The target is a bacterial short-chain dehydrogenase.

Target sequence: MSRSHRRVAAVTGATSGIGRATALELLEQGHWSVVGCGRRAQRLSELEAEAARADKLFAGLAADVAEASLVQRLSDLAQQRTGLAPTLFVLSAGRGLRGTLLTSDEQAWPQLFETNVLALFGQMRDCARLLLADTASAEAGVPRDIVVIGSTAGRTVSSANPVYGATKFALHSVVESLRQEVAPSGVRVTLVEPGFVRSGFQEVAAYEQAFMRQVEADCGPLLVPEDVARAIAFAVSQPAHVHIDDIRLRPTRQKI

Starting minibinder sequence: GEKVTLDVPDEDGEERFPVEVELERRGDMQILRYEGRQYEVPASLTEEQLAKPVEILVNLVHN

Modelled complex:
């Protein structure tokens, strides 16, 4: 029954944060199977088991985000496990780097740009090529989506982490260029720009709990990854002729 | 307040970076200040213990 309407999403960075929450949100909706990648095979297996207990399909690929052919490998896994190519790619993997231009570790800059910029440019190009070639989905009116997780740091210059911010500005620029290039062919490209998202960090010590209470009182409630995942699911649920270009979201009380 | 440089981990814990913050002792508590935000933490915290609040504060200011 549901297999005649089933779609497949490919999600990078699927073992934590926004990627994991997105994989779970799509699986919950009932007509998605998900393939995902991350560096930690055990976390991928845990997600596979969690999905299987709910009668859903998640298939994991242990891989470094910077690997060439990552997108093709995810597509191959999707076809192997479901018989379908992905019609949604969610690109959410990246690295942080703290420090100002004067204080950040210059030796970390090449890896940061490789991970946050060059690898993502390659992933976006490969996703676009696969979706442009998917004429069957186009003829069936099935939406074809690329969702890229950016950051508010790619929209507003930050004095505290400007090198990281520069990578996000670069990413945002190419996301919009790709959107324009593939739009005539009916492929959608959505940029999601979250503000602060509370990660899987756990407050175990009393001082950590007290600190977080102050933060929550100051500018909370903070976003959780599930808030971003719901926004992604909303964007890709639109009819194929409706495109949501950009979703910028932040905790309501976060001023910048 | 006293300016202190702490080595804080990045979001995925793979690397550490120096961050300058201001600390002001108030008895058994201290005020941690960074880029216009301030919060109270115990004055007894080690540098390792301070790194987590500082990481969160840096991410809050710059995200």
């Amino acid at each position: 029954m549901s297999r005649s309407h089933r779609r497949v999403a490919a999600v990078t960075g699927a073992t934590s944060g926004i990627g994991r929450a997105t994989a779970l949100e799509l699986l919950e909706q009932g007509h998605w199977s998900v393939v995902g990648c991350g560096r930690r095979a055990q976390r991928l297996s845990e997600l596979e088991a969690e999905a299987a207990r709910a009668d859903k399909l998640f298939a994991g690929l242990a891989a470094d985000v910077a690997e060439a052919s990552l997108v093709q490998r995810l597509s191959d896994l999707a076809q192997q496990r479901t018989g379908l190519a992905p019609t949604l790619f969610v690109l959410s993997a990246g690295r942080g780097l703290r420090g100002t231009l004067l204080t950040s570790d210059e030796q970390a800059w090449p890896q940061l740009f490789e991970t946050n910029v060059l690898a993502l440019f390659g992933q976006m190009r490969d996703c676009a090529r696969l979706l442009l070639a998917d004429t069957a989905s186009a003829e069936a009116g099935v939406p074809r989506d690329i969702v890229v997780i950016g950051s508010t740091a790619g929209r507003t210059v930050s004095s505290a982490n400007p090198v990281y911010g520069a990578t996000k500005f670069a990413l945002h620029s190419v996301v919009e260029s790709l959107r324009q290039e593939v739009a005539p062919s009916g492929v959608r490209v959505t940029l999601v720009e979250p503000g602060f998202v509370r990660s899987g960090f756990q407050e175990v010590a009393a001082y950590e709990q007290a600190f977080m209470r102050q933060v929550e009182a100051d500018c909370g409630p903070l976003l959780v990854p599930e808030d971003v995942a719901r926004a992604i699911a909303f964007a890709v649920s639109q009819p194929a002729h409706v495109h949501i270009d950009d979703i910028r979201l932040r905790p309501t009380r976060q001023k910048i | 307040g006293e300016k202190v440089t702490l080595d804080v981990p990045d979001e995925d814990g793979e690397e550490r970076f120096p961050v300058e913050v201001e600390l002001e002792r108030r008895g058994d508590m201290q005020i941690l200040r960074y880029e216009g935000r301030q919060y109270e933490v115990p004055a007894s915290l080690t540098e390792e213990q301070l790194a987590k609040p500082v990481e969160i504060l840096v991410n809050l200011v710059h995200n």

Every structure and every effect on binding described here is computed, not measured.

Design 1 mutates the binder's aspartate 10 to asparagine, glutamate 15 to phenylalanine and isoleucine 56 to threonine, and predicted affinity increases. In the binder's loop, Asn10 gains a hydrogen bond to the backbone of target Gly96. Phe15 trades a salt bridge with target Arg95 for nonpolar contact with Ala108, while binder Glu14 takes over the bridge. In the helix, the smaller Thr56 keeps target Phe211 but loses Phe201 and Met212. No single mutation can be credited, and all three carry forward as the current lead.

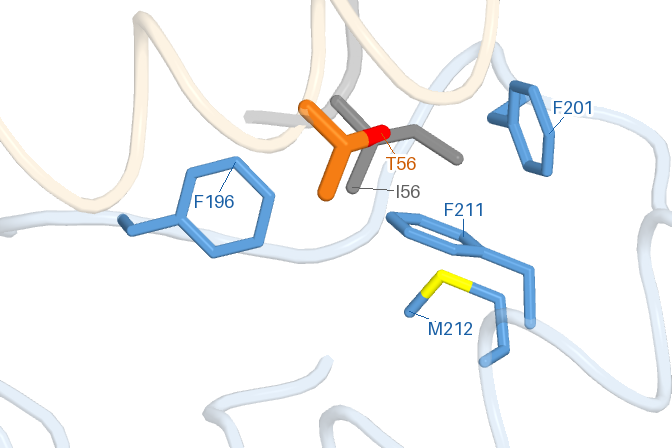
Isoleucine 56 to threonine near target Phe196, Phe201, Phe211 and Met212, with the old side chain gray, the new one orange and target residues blue. Here and below, any dashes link polar atoms that lie close in one sampled model; only those that persist from model to model count as bonds in the text.

Design 2 changes glutamate 14 to glutamine, threonine 56 to aspartate and asparagine 63 to tyrosine. It comes out far behind the current lead in the prediction, with no reliable binding geometry. Gln14 lacks the charge that pairs with target Arg95, Asp56 would put a carboxylate against target Phe211, and a bulky ring replaces the terminal amide that hydrogen-bonds to target Thr152. Any of these could be responsible.

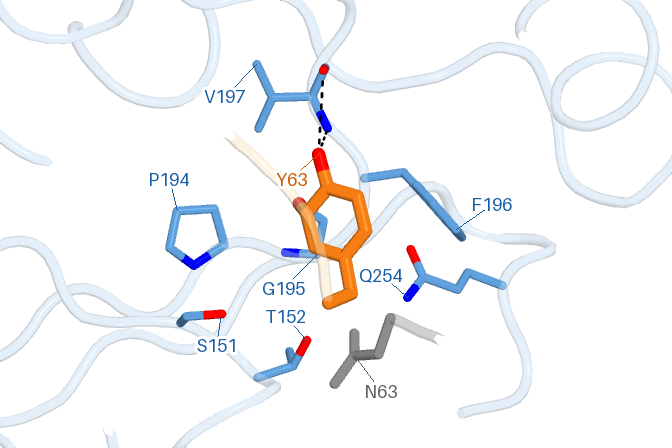
Asparagine 63 to tyrosine, with target Ser151, Thr152, Gly195 and Phe196.

In design 3, phenylalanine 15 to glutamate, proline 53 to alanine and glutamate 55 to asparagine are together predicted to be strongly deleterious. The binder cannot be placed with confidence. Reverting position 15 removes the ring that meets target Ala108, and alanine offers less surface than proline to target Tyr207 and Phe211. Glu55 has no persistent contact to lose, so reduced nonpolar packing is a plausible cause.

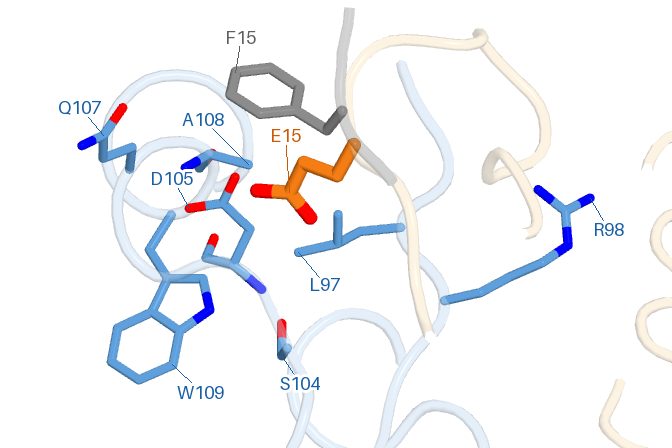
Phenylalanine 15 to glutamate, overlaid on the earlier pose, near target Asp105, Gln107 and Ala108.

Design 4 combines glutamate 11 to alanine, tyrosine 39 to histidine and leucine 60 to phenylalanine. Predicted affinity decreases sharply, and the binding mode is unresolved. In the current lead, Glu11 has no stable partner, but Tyr39 lies along target Phe211, Gln214, Val215 and Asp218 and hydrogen-bonds to that aspartate. Histidine is shorter and may not span this surface. Phenylalanine may also fit poorly where Leu60 nestles against target Phe196, Val215 and Leu222.

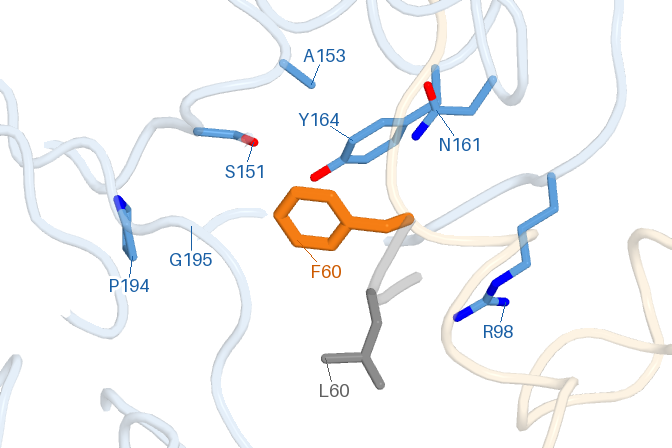
Leucine 60 to phenylalanine, superposed on the earlier pose, with target Arg98, Ser151, Asn161 and Tyr164.

Design 5, with proline 53 to leucine, asparagine 59 to alanine and leucine 60 to isoleucine, is predicted to stabilize the complex. Leu53 retains target Tyr207 and Phe211 and also reaches Glu208. Ala59 gives up a hydrogen bond to target Arg98 but stays against Phe196. Ile60 keeps leucine's nonpolar partners, though its backbone bond to target Gln254 lapses, as does that of binder Gln49 to target Tyr207. Better hydrophobic fit and the removal of a proline from the helix may outweigh these losses. This design becomes the current lead.

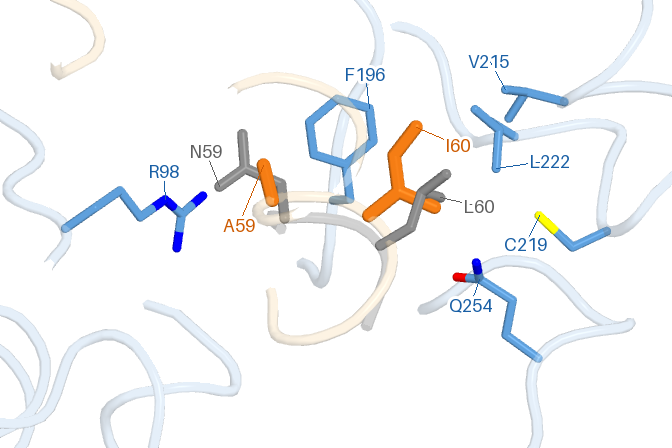
Leucine 60 to isoleucine and asparagine 59 to alanine, with target Arg98, Phe196, Val215 and Leu222.

With arginine 37 to tyrosine, glutamate 40 to aspartate and leucine 53 to methionine, design 6 comes out behind in the prediction. Tyr37 only grazes target Asp218, where arginine forms a salt bridge, and Met53 keeps target Tyr207 and Phe211 but not Glu208. Asp40 preserves the backbone hydrogen bond to target Gln214. The lost charge pair is a likely cost, even though binder Glu55 gains a bridge to target Arg98.

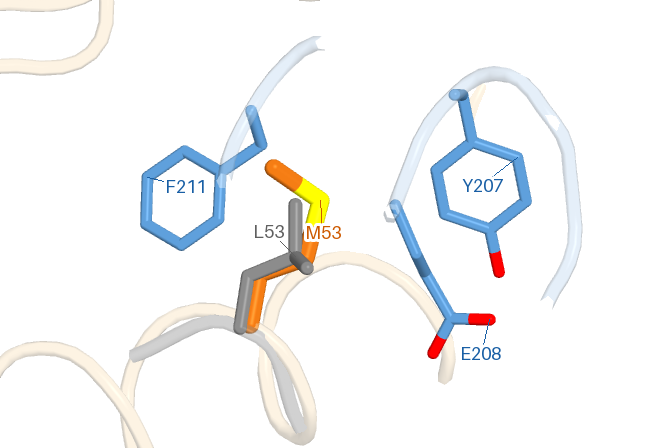
Leucine 53 to methionine beside target Tyr207, Glu208 and Phe211.

Design 7 introduces phenylalanine 15 to proline, tyrosine 39 to histidine and valine 41 to isoleucine, and is predicted to destabilize the complex severely. No dependable pose emerges. Proline constrains the loop and removes a ring that rests on target Asp105, Gln107 and Ala108 in the current lead. Histidine again removes the hydroxyl that bonds to target Asp218. Val41 only brushes target Phe211, so its conservative replacement seems a less likely cause.

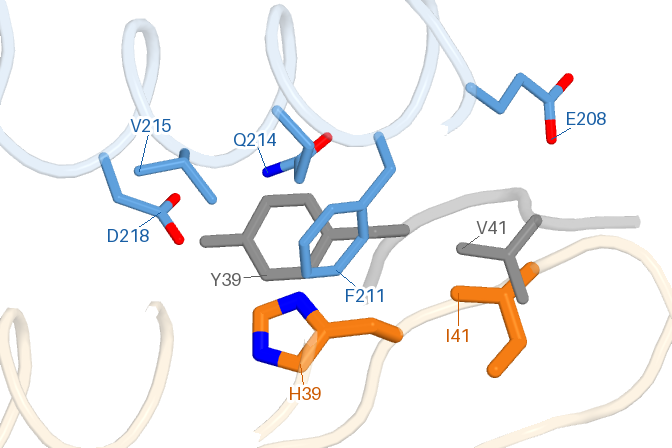
Tyrosine 39 to histidine and valine 41 to isoleucine, with target Phe211, Gln214, Val215 and Asp218.

For design 8, the mutations are phenylalanine 17 to arginine, leucine 45 to phenylalanine and histidine 62 to methionine. Predicted affinity falls steeply, leaving the binder's placement uncertain. Phe17 lies against target Arg98 and Gly99, where another arginine could meet charge repulsion. The other mutations reshape the contacts of Leu45 with target Tyr207 and of His62 with target Ala160.

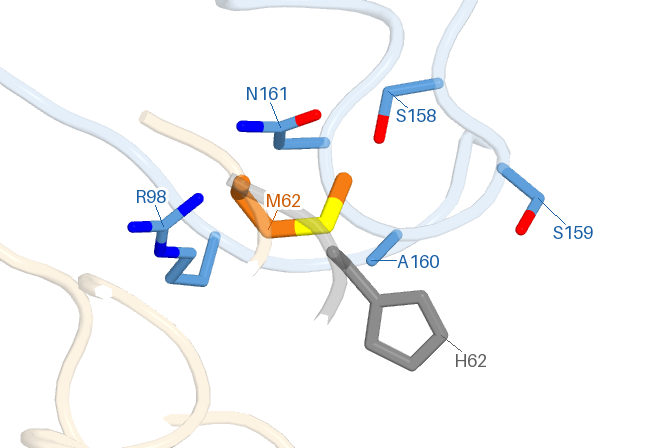
Histidine 62 to methionine, laid over the earlier pose, near target Ser158, Ala160 and Asn161.

Design 9 carries glutamate 11 to leucine, leucine 57 to glycine and isoleucine 60 to lysine, a set predicted to be highly deleterious. It yields no trustworthy pose. Lysine would bring a charge into the hydrophobic patch of target Phe196, Val215 and Leu222. Leu57 makes only glancing contact with target Phe211, but glycine could weaken the binder's helix. Glu11, at the edge of target Gly96, has little contact to lose.

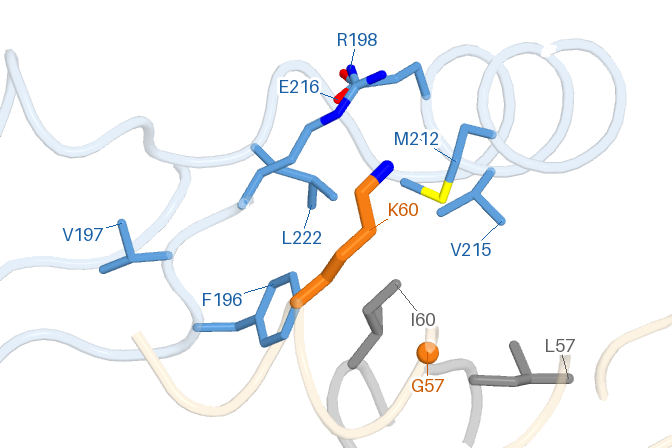
Isoleucine 60 to lysine and leucine 57 to glycine, placed on the earlier pose, with target Phe196, Met212, Val215 and Leu222.

Proline 18 to alanine, leucine 45 to arginine and asparagine 63 to glutamine make up design 10, which falls far behind in the prediction and has no well-defined pose. In the current lead, Asn63 hydrogen-bonds to target Thr152 and the Phe196 backbone, while its own backbone bonds to target Arg98 and Asn161. Lengthening the side chain could misalign this network. The other mutations may weaken the packing of Pro18 on target Thr103 and of Leu45 on target Tyr207.

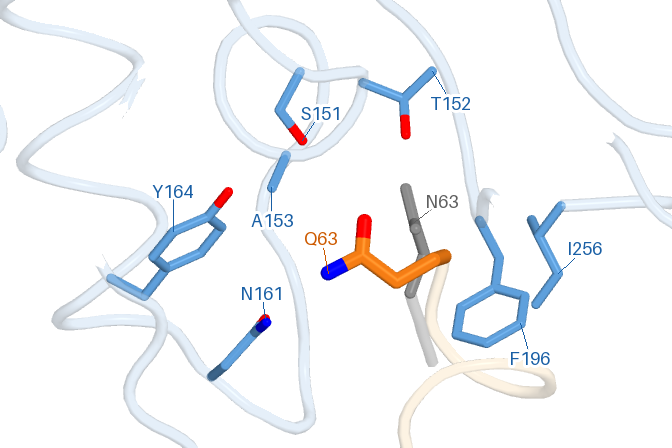
Asparagine 63 to glutamine, with target Thr152, Asn161, Tyr164 and Phe196.

Design 11 changes phenylalanine 17 to asparagine, glutamate 40 to leucine and leucine 53 to methionine. The complex is predicted to be greatly destabilized, and its geometry is unreliable. Glu40 binds target Gln214 through its backbone, which leucine could also do, and Met53 is compatible with a defined pose in design 6. Suspicion therefore falls on losing the ring over target Arg98 and Gly99, although that mutation is not tested alone.

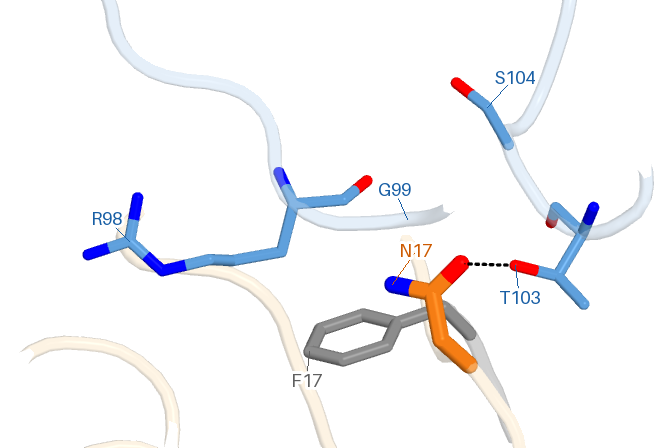
Phenylalanine 17 to asparagine near target Arg98, Gly99 and Thr103.

In design 12, tyrosine 39 to phenylalanine, glutamate 55 to lysine and asparagine 63 to serine lower predicted affinity substantially. The model does not settle on a binding mode. Phe39 keeps the ring but cannot hydrogen-bond to target Asp218, Lys55 puts positive charge near target Arg98, and serine may be too short for the bonds Asn63 makes around target Thr152.

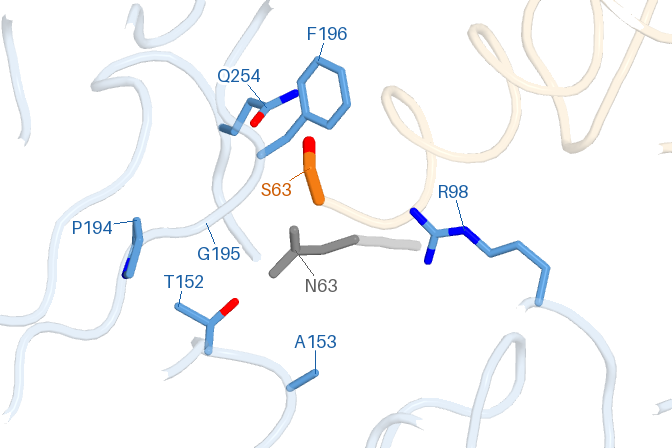
Asparagine 63 to serine, overlaid on the earlier pose, with target Thr152, Gly195 and Phe196.

Design 13 combines glutamate 40 to serine, alanine 59 to tyrosine and asparagine 63 to leucine, and is predicted to be markedly deleterious. Ser40 retains the backbone bond to target Gln214, and Tyr59 adds contact with target Arg98 while keeping Phe196. Leu63 loses the asparagine's polar network, instead resting against target Phe196 and Gln254 and forming a main-chain hydrogen bond with Ile256. The added packing apparently cannot replace the original anchoring of the binder's terminus.

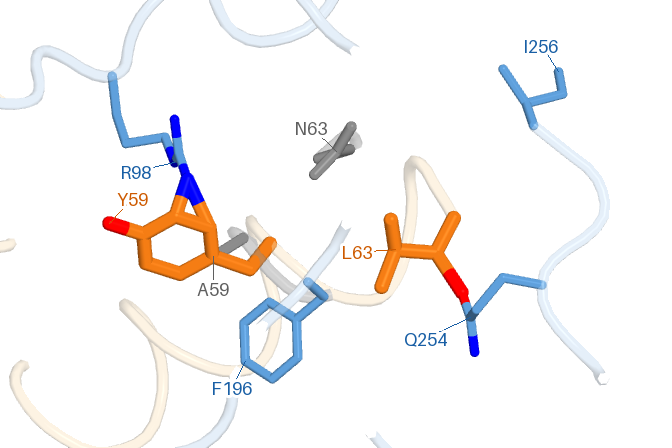
Asparagine 63 to leucine and alanine 59 to tyrosine, with the old binder superposed on the new pose, near target Arg98, Phe196, Gln254 and Ile256.

Design 14 mutates glutamate 11 to leucine, phenylalanine 17 to tryptophan and tyrosine 39 to glutamate. It trails the current lead by a wide margin in the prediction, without a credible pose. Glu39 would replace a hydrogen-bonding ring with a negative charge beside target Asp218. Tryptophan may be too broad for the site at target Arg98 and Gly99, and Leu11 removes an acid from a loop facing target arginines.

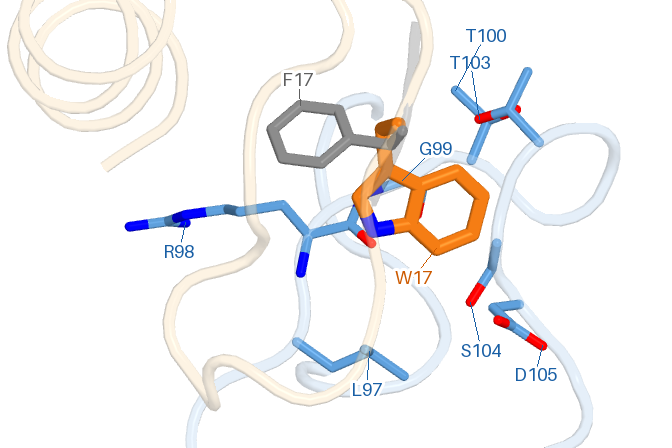
Phenylalanine 17 to tryptophan, laid over the earlier pose, with target Leu97, Arg98, Gly99 and Thr103.

With phenylalanine 15 to arginine, glutamine 49 to tryptophan and glutamate 55 to tryptophan, design 15 shows a large decrease in predicted affinity. Its orientation on the target is uncertain. Arg15 removes the ring from target Asp105, Gln107 and Ala108 and could be repelled by Arg95. The tryptophans may crowd target Tyr207, which Gln49 contacts, and Arg98, which Glu55 just reaches.

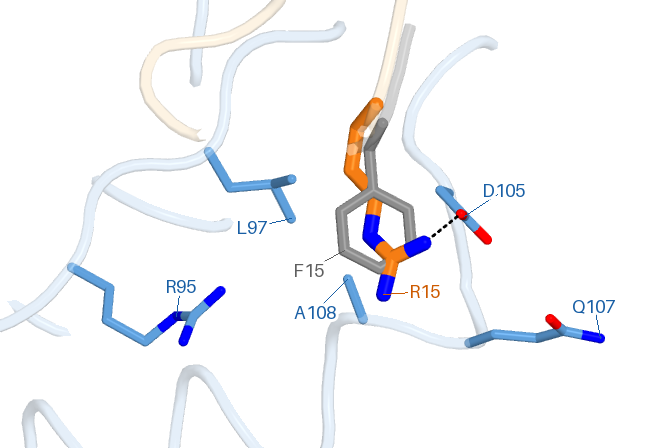
Phenylalanine 15 to arginine near target Arg95, Asp105, Gln107 and Ala108.

Design 16 brings together arginine 16 to glycine, leucine 53 to lysine and alanine 59 to valine. These are predicted to destabilize the complex strongly, and no convincing pose results. Lysine could pair with target Glu208 but probably suits the rings of Tyr207 and Phe211 less well than leucine. Branched valine is less favorable in a helix than the alanine beside target Phe196. Arg16 only skims target Thr103 and Asp105, although glycine could loosen its strand.

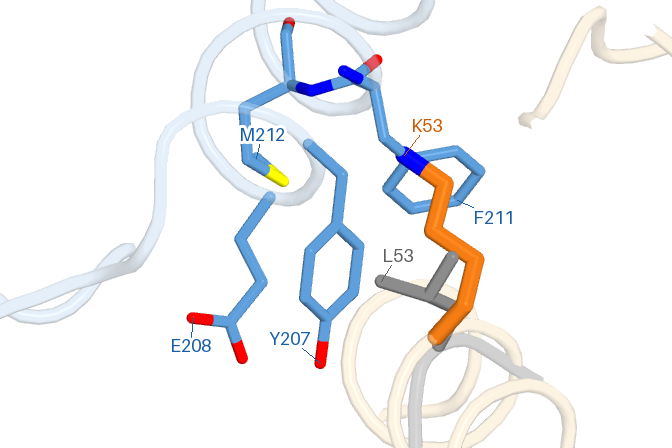
Leucine 53 to lysine, placed on the earlier pose, with target Tyr207, Glu208 and Phe211.

Design 17, with glutamate 11 to aspartate, phenylalanine 17 to tyrosine and glutamate 55 to asparagine, is predicted to be beneficial. Asp11 forms a salt bridge with target Arg98, which Glu11 does not. Tyr17 preserves the ring contact with target Arg98 and Gly99, Asn55 turns a marginal contact with that arginine into a hydrogen bond, and binder Val58 now packs against it too. Fuller engagement of Arg98 probably explains the gain. Asn55 also occurs in design 3, so it does not ensure improvement by itself. All three mutations are kept.

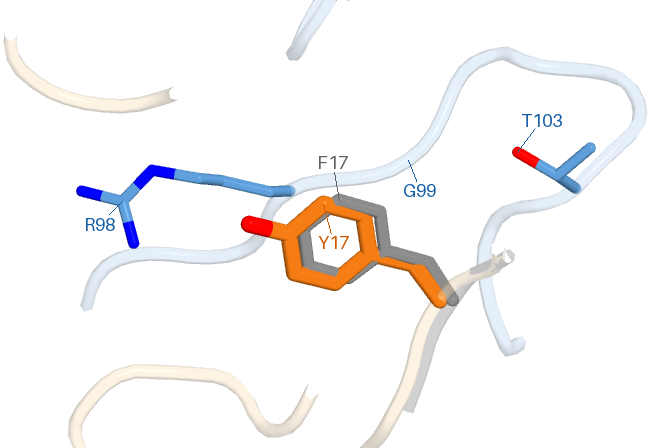
Phenylalanine 17 to tyrosine beside target Arg98, Gly99 and Thr103.

Design 17 is the best overall and comes out far ahead of the starting binder in the prediction, with a confidently modelled interface. It accumulates the mutations of designs 1, 5 and 17.

Final sequence: GEKVTLDVPNDDGEFRYPVEVELERRGDMQILRYEGRQYEVPASLTEEQLAKLVNTLVAIVHN

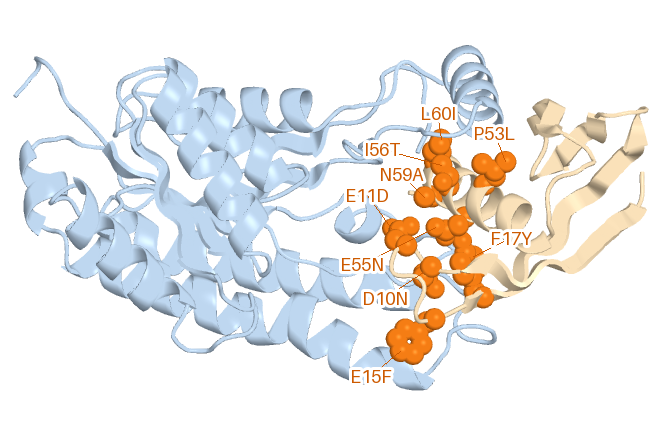
The final complex, with the target pale blue, the binder pale orange and side chains that differ from the start shown as orange spheres.

The predictions favor a binder that covers the target's hydrophobic surface and satisfies the charged residues around it, although mutations made in groups leave each preference an inference. On the binder's helix, they favor leucine at 53 against target Tyr207 and Phe211, small alanine at 59 beside Phe196, and isoleucine at 60 against Phe196, Val215 and Leu222. Target Asp218 is best served by binder Arg37 and by Tyr39, whose ring also covers target Phe211 and Val215. Binder Leu45 adds packing on target Tyr207, while position 40 contributes through its backbone.

Around target Arg95 and Arg98, the predictions favor acidic and amide side chains, as in binder Asn10, Asp11, Asp12 and Asn55, together with phenylalanine at 15 and a single aromatic ring at 17. Terminal Asn63 supplies a short amide for target Thr152 and the Phe196 backbone. The changes to avoid are those that recur in the designs predicted to be weakest: replacing Tyr39 or Asn63, removing the rings at 15 or 17, putting charge at 53, 56 or 60, and bringing positive side chains toward the target's arginines.